The target was a platelet-derived growth factor (PDGF) family profile domain-containing protein from Petrolisthes, possibly one domain of it: MTKNISDSSNTHTAPQVMTKNISDSSNTQGINIEEYHQTPSERDSEEAERARHYQEWTRQKNELQEVEINLCHPLNLSVSINTFLTPSDHLLDMDLYPTHVVLPRCPQCVGFCSNNSDICLPNNYPFPTTTIYIIAWNLKTNKPENHQRQAEYHKSCECSKENE

The starting design was an 85-residue minibinder: MAKLYRRLRKMDPKESLEEAKAALRKKFEERGPENSPENVRLYNELIAEIEEAMEAVEVNTGPGMIALVRSIAERAVALIRRMSR

The two are predicted to dock like this:
Amino acid sequence: MTKNISDSSNTHTAPQVMTKNISDSSNTQGINIEEYHQTPSERDSEEAERARHYQEWTRQKNELQEVEINLCHPLNLSVSINTFLTPSDHLLDMDLYPTHVVLPRCPQCVGFCSNNSDICLPNNYPFPTTTIYIIAWNLKTNKPENHQRQAEYHKSCECSKENE
Amino acid sequence: MAKLYRRLRKMDPKESLEEAKAALRKKFEERGPENSPENVRLYNELIAEIEEAMEAVEVNTGPGMIALVRSIAERAVALIRRMSR
């Protein structure tokens, strides 16, 4: 219903009365290019095209913004196990198997929010935890050790503005 | 918070811990008596963890310490948002 620029609900194709300046076709040879004038009908057609272009451009921009807003939620992401160790944890000195776990986490970067400068961050604290199971190679004893640790994950996310 | 988070991620580990501690303290003091008992506990726990990490970072700057410092930045930002409610 909004494809045409006309505000009138009448869409008719009646020919316009010819009040146009009769001008040469645009076979340009340079001499009079700068002073070439459009007829009233040509000017109206170009205005209609510009309005249509702006309308479609606006629609496209709004759709992109809506998609980006719907992307800010926890994703199953790979996280280094060292993230969950205290600074004094002896596991920091060992070879861990695995080195990473997959947990729900907010993406914590741009591109998941409608505003390009906003970052998708967790919006709750403290973070919930789950148990992770680790096999650690003890380099001194040359033996494997079985360990468990609590790993935090993100339950929900929210776009955070730059100046909040 | 996005600005603080970006800054904490770009800084070297020691500077990041110092900045996170300062930001937490600023918000905690702004709230003063409005801080719930749970927020007071969470604040004290995270500050203590940051101070422990600051000591560790003096002797260890490997990838594991970098990961831990980034985790602290995540928690600091989230606690500040919680205290702001």

The site spanned target strands and loops. Binder helix 1 lay against target Gln108, Ile119 and Leu121, while helix 4 crossed target Tyr125 and Phe127 and paired with the charges of target Arg105, Glu152 and Glu158. Helices 3 and 4 both met target Pro87. All structures and binding effects were computed rather than measured. Each variant was compared with its parent, the best design up to that point.

With histidine in place of Glu38 in helix 3, the binder was predicted to associate about as readily as the parent. The glutamate had no steady contact, and histidine only grazed target Pro126. The swap was not kept.

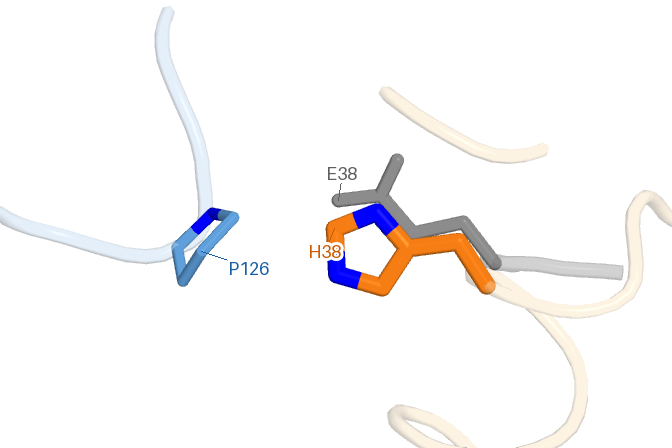
Histidine (orange) in place of binder Glu38 (gray), near target Pro126 (blue). The close-ups each come from a single predicted structure, whose polar contacts are dashed; the text follows the consensus of the predictions, so the two can differ.

Alanine in place of Tyr5 in helix 1 brought a large predicted loss in complex formation. Tyrosine had hydrogen-bonded to target Gln108 and rested against Gln108, Ile119 and Leu121. The variant could not be placed reliably on the target, probably because a methyl group offered neither the ring's surface nor its hydroxyl.

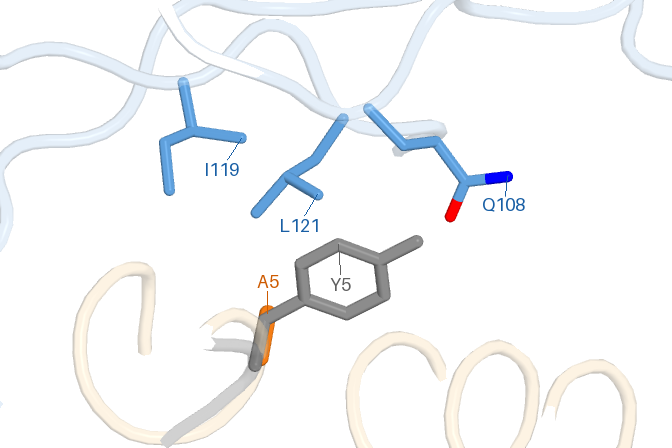
Alanine in place of binder Tyr5, with target Gln108, Ile119 and Leu121.

With arginine in place of Met1, glycine in place of Tyr5 and proline in place of Arg85, the modelled complex was far less stable. The binder's terminal residues, Met1 and Arg85, had hydrogen-bonded to the backbones of target Glu164 and Asn123, respectively. No dependable binding mode emerged; losing Tyr5 may have been enough.

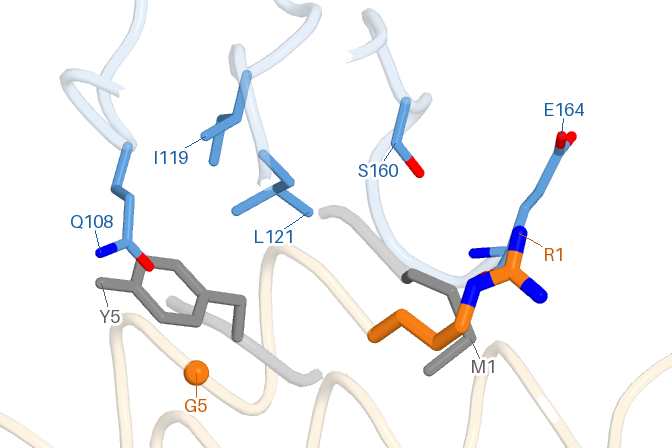
Arginine and glycine in place of binder Met1 and Tyr5, with target Gln108, Ile119, Leu121 and Glu164.

Given tyrosine in place of Phe28, threonine in place of Ser36 and lysine in place of Arg85, the binder was expected to bind about equally well. Positions 28 (helix 2) and 36 (a loop) made no steady contact before or after. Lysine merely brushed target Asn123, suggesting that arginine's hydrogen bond there was dispensable. The parent was retained.

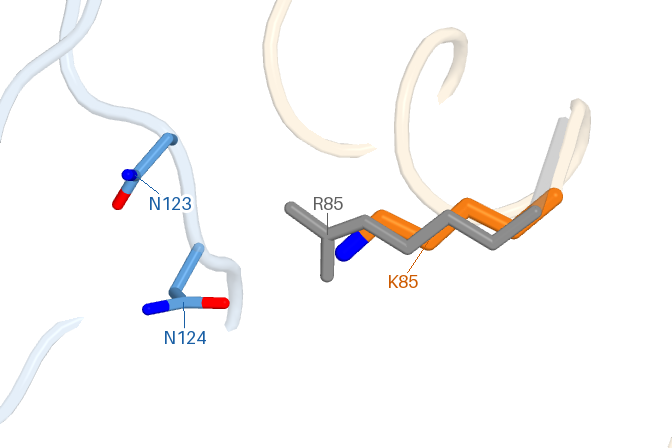
Lysine in place of binder Arg85, with target Asn123 and Asn124.

For isoleucine in place of Leu79 in helix 4, predicted binding was weaker than the parent's. Both side chains touched target Tyr125, although binder Arg81 lost contact with target Asn123. Isoleucine branches closer to the backbone and may have suited the helix less well, but the contacts did not settle the cause.

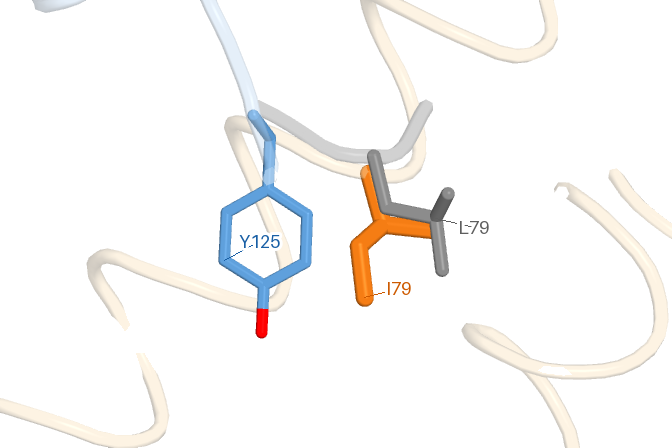
Isoleucine in place of binder Leu79, with target Tyr125.

The variant with asparagine in place of Arg75 in helix 4 was predicted to associate far less readily. Arginine had lain against target Tyr125 and Phe127 and formed a salt bridge with target Glu152. Short, neutral asparagine presumably could fill neither role, and the binder's position became uncertain.

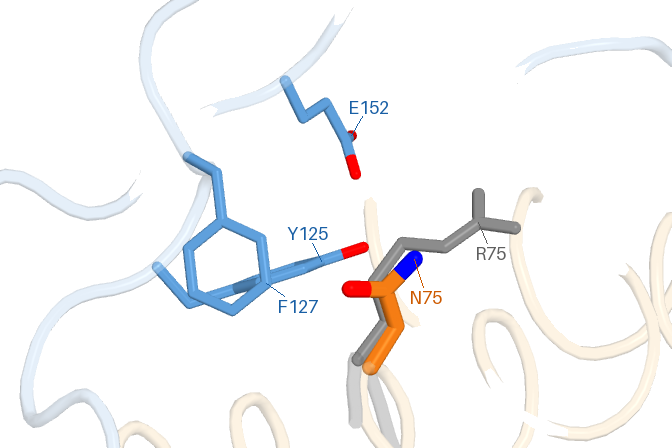
Asparagine in place of binder Arg75, overlaid on the parent's pose, with target Tyr125, Phe127 and Glu152.

Tyrosine in place of Met1, isoleucine in place of Met65 and tyrosine in place of Ala67 made little difference to computed complex formation. Tyr1 touched target Ser160 and Glu164 but lacked the backbone hydrogen bond to Glu164. In helix 4, Ile65 met target Pro87 more fully, and Tyr67 reached target Thr83 as well as Asn82. Hydrogen bonds elsewhere were both gained and lost, so the effects may have cancelled. None of the swaps was kept.

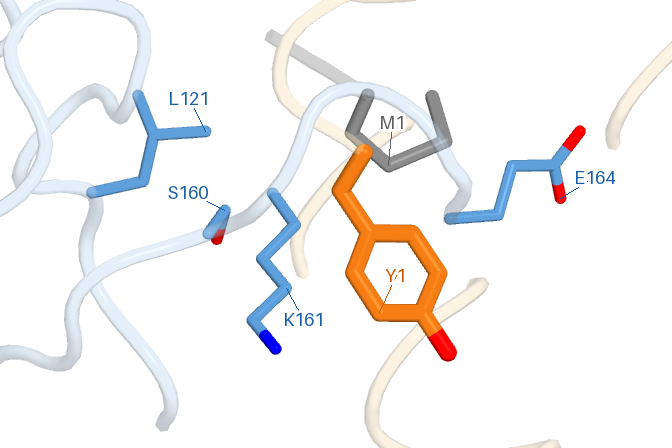
Tyrosine in place of binder Met1, with target Leu121, Ser160, Lys161 and Glu164.

Glutamate in place of Arg75 left the modelled complex far less stable, with no well-defined arrangement. The swap put a negative charge where a positive one had paired with target Glu152, probably turning attraction into repulsion.

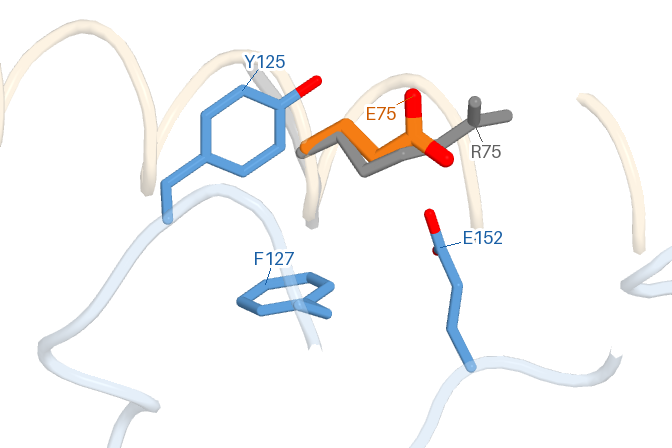
Glutamate in place of binder Arg75, overlaid on the parent's pose, with target Tyr125, Phe127 and Glu152.

With isoleucine in place of Arg75, the design was expected to bind far worse. Again it could not be positioned reliably. Hydrophobic bulk beside target Tyr125 and Phe127 was apparently no substitute for arginine's reach and charge.

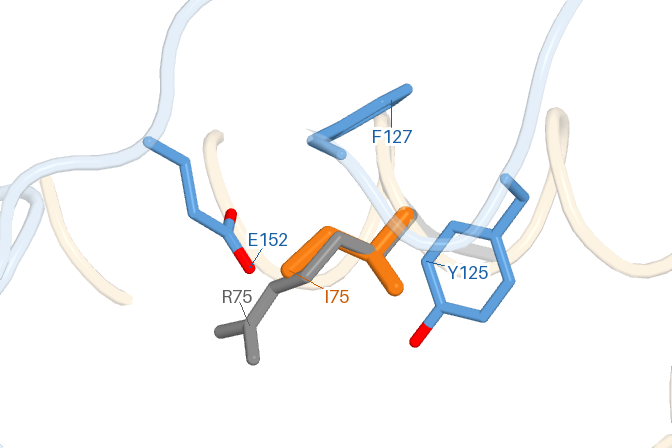
Isoleucine in place of binder Arg75, overlaid on the parent's pose, with target Tyr125, Phe127 and Glu152.

For phenylalanine in place of Met1, serine in place of Tyr5 and asparagine in place of Arg6, predicted binding was weaker. Phe1 preserved the contacts with target Glu164, but Ser5 touched only target Leu121. Asn6, in helix 1, grazed target Ile119 and lacked arginine's salt bridge to target Glu162 and hydrogen bond to the Ser117 backbone. A new hydrogen bond from binder Arg9 to the target Gln108 backbone apparently did not make up the difference.

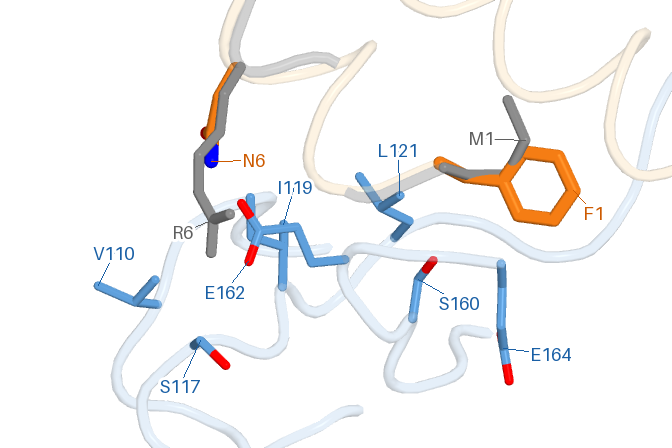
Phenylalanine and asparagine in place of binder Met1 and Arg6, with target Ser117, Ile119, Glu162 and Glu164.

The variant with glutamine in place of Met1, histidine in place of Glu74 and proline in place of Arg81 was predicted to associate far less readily. In helix 4, Glu74 had formed a salt bridge with target Arg105 and a hydrogen bond with Gln108; Arg81 had done likewise with target Glu158 and the Pro122 backbone. No reliable complex emerged. Lost charge pairs and proline's tendency to break helices were plausible but inseparable causes.

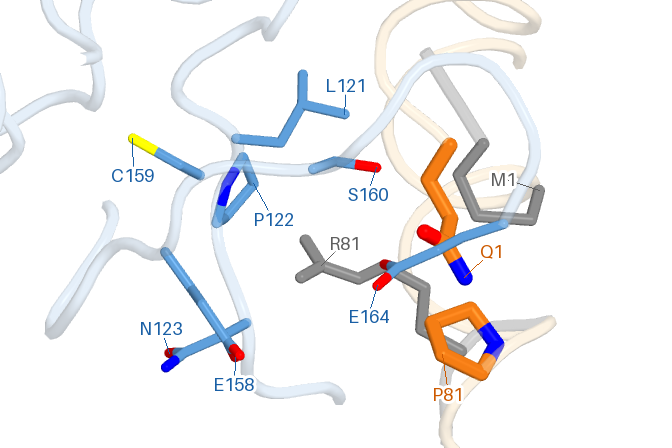
Proline and glutamine in place of binder Arg81 and Met1, overlaid on the parent's pose, with target Pro122, Asn123, Glu158 and Glu164.

Phenylalanine in place of Glu52 in helix 3 caused a large computed loss in complex formation. Glutamate had rested against target Pro87, whereas the variant's placement was unresolved. A bulky, nonpolar ring may have fitted poorly beside this loop.

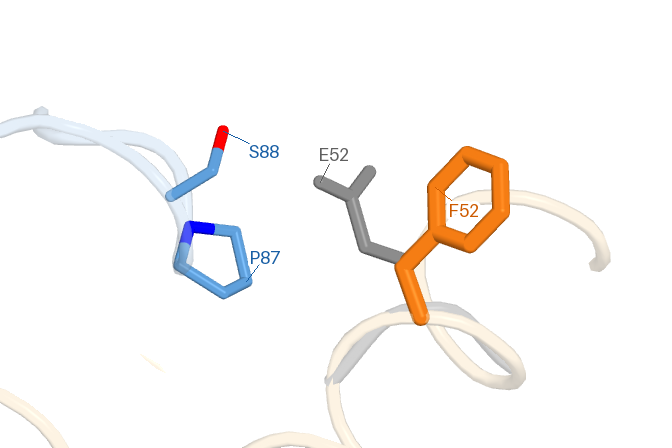
Phenylalanine in place of binder Glu52, overlaid on the parent's pose, with target Pro87 and Ser88.

With serine in place of Met1, the modelled complex was more stable. Methionine's hold on target Glu164 gave way to light contacts with target Leu121, Ser160, Lys161 and Glu164. Binder Leu68 gained contact with target Thr86, binder Arg81 shifted its packing from target Asn123 to Glu158, and binder Tyr5 left target Ile119. These changes did not clearly explain the gain. This variant became the parent.

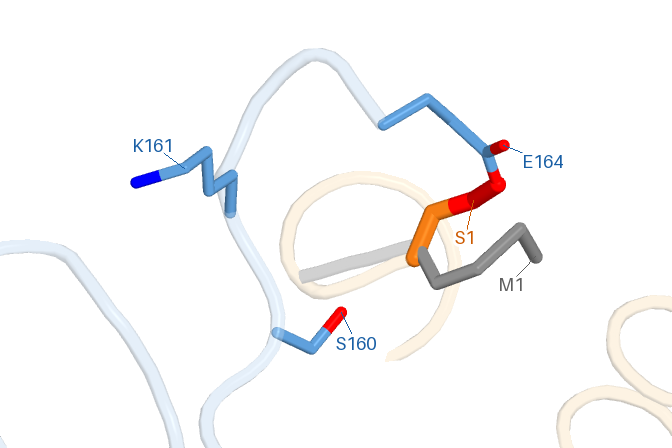
Serine in place of binder Met1, with target Ser160, Lys161 and Glu164.

Given arginine in place of Asn39, glutamate in place of Ala67 and valine in place of Leu68, the design was expected to bind better. Position 39 in helix 3 made no steady contact either way. In helix 4, Glu67 added hydrogen bonds to target Ser80 and Asn82, which alanine's side chain could not make, and Val68 stayed on target Pro87 while exchanging Thr86 for Leu92. Binder Ala56 and Met65 also settled against target Pro87. Polar and hydrophobic fit may both have helped, though no swap was isolated. All three were carried forward with Ser1.

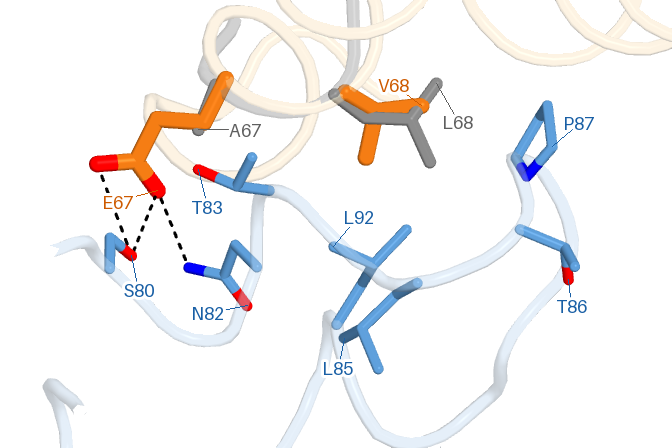
Valine and glutamate in place of binder Leu68 and Ala67, with target Ser80, Asn82, Pro87 and Leu92.

For glutamine in place of Glu38, arginine in place of Leu42 and alanine in place of Arg75, predicted binding was far weaker than the new parent's. In helix 3, Glu38 had brushed target Pro126, and Leu42 had lain against target Tyr125 and Pro126. The variant had no clear binding mode. Losing Arg75 could have sufficed, leaving the other swaps' effects unknown.

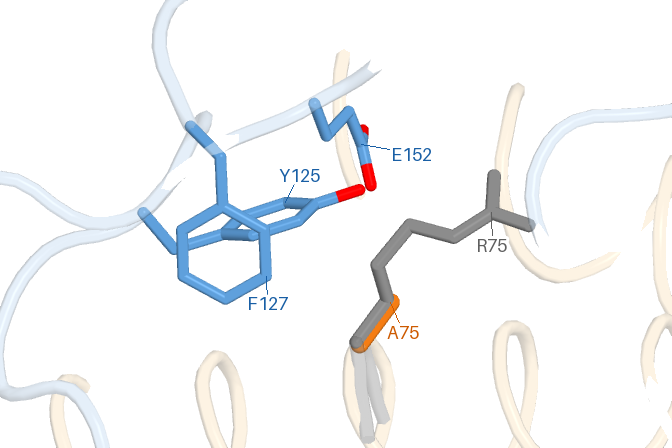
Alanine in place of binder Arg75, overlaid on the parent's pose, with target Tyr125, Phe127 and Glu152.

The variant with leucine in place of Tyr5, valine in place of Met65 and methionine in place of Val68 was predicted to associate far less readily. Leu5 only skimmed target Gln108 and Leu121, Val65 lost target Pro87, and Met68 kept Pro87 but lost target Leu92. Binder Arg6 also lost its hydrogen bond to target Ser117. Poorer packing by both helices probably contributed.

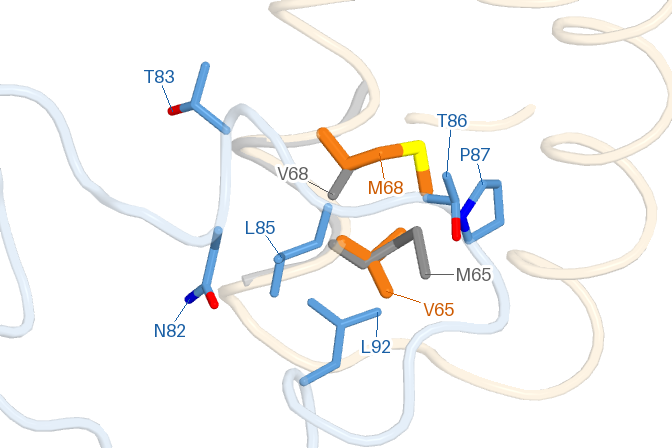
Methionine and valine in place of binder Val68 and Met65, with target Thr86, Pro87 and Leu92.

Asparagine in place of Ala2 in helix 1 made little difference to predicted complex formation. It kept alanine's contacts, added hydrogen bonds to the target backbone at Ser117 and Ser160, and touched target Lys161 and Glu162. The new bonds may only have repaid the cost of removing water from the amide. The parent stood.

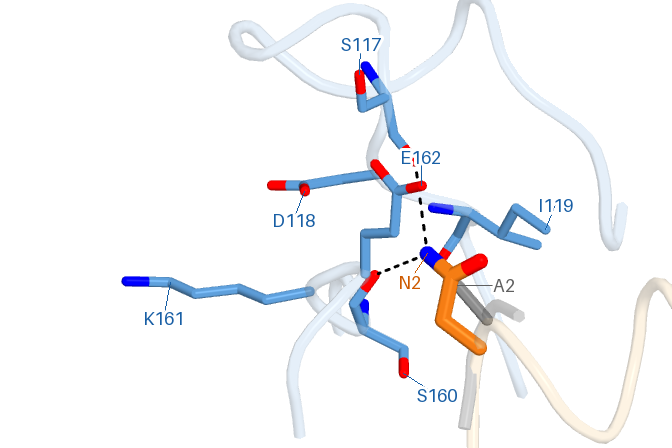
Asparagine in place of binder Ala2, with target Ser117, Ile119, Ser160, Lys161 and Glu162.

With asparagine in place of Ser71 in helix 4, the modelled complex was about as stable as before. Both small polar residues touched target Thr83 and hydrogen-bonded to its backbone. Binder Glu74 lost contacts with target Phe127 and His154 but also escaped the like charge of target Glu152, perhaps an even trade. The swap was not adopted.

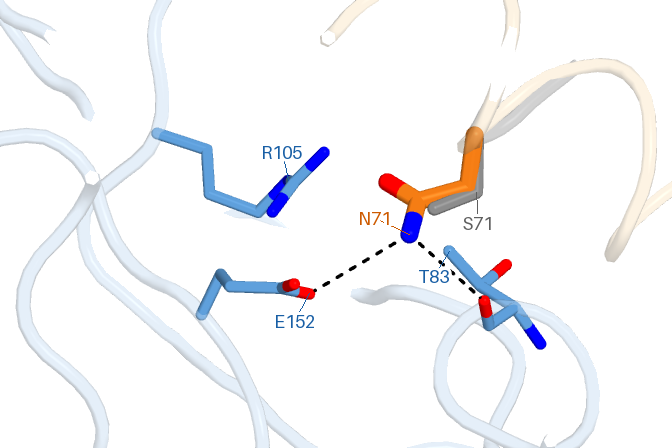
Asparagine in place of binder Ser71, with target Thr83, Arg105 and Glu152.

The best design overall carried Ser1, Arg39, Glu67 and Val68, and was predicted to bind far better than the start, with a confidently modelled interface: SAKLYRRLRKMDPKESLEEAKAALRKKFEERGPENSPERVRLYNELIAEIEEAMEAVEVNTGPGMIEVVRSIAERAVALIRRMSR

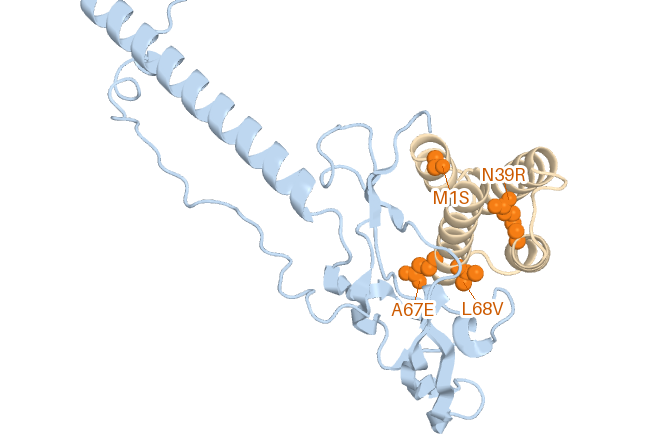
The final complex, with the target pale blue, the binder pale orange and the side chains that differ from the start as orange spheres.

For this target, the predictions favored a long, positive side chain at binder position 75, where arginine lay along target Tyr125 and Phe127 and paired with Glu152, and tyrosine at position 5 against target Gln108 and Leu121. Around target Pro87, they favored binder Glu52 over phenylalanine and, as a group, hydrophobic Met65 and Val68 with hydrogen-bonding Glu67. Leucine was preferred to isoleucine at position 79, and serine to methionine at position 1. Binder Arg6, Leu42, Glu74 and Arg81 appeared worth keeping, although they were changed only alongside other residues.

The predictions argued against short, hydrophobic or acidic replacements for Arg75, smaller side chains at position 5, a bulky ring at position 52 and, less certainly, proline within helix 4. Extra contacts alone, as with asparagine at position 2, did not ensure stronger predicted binding.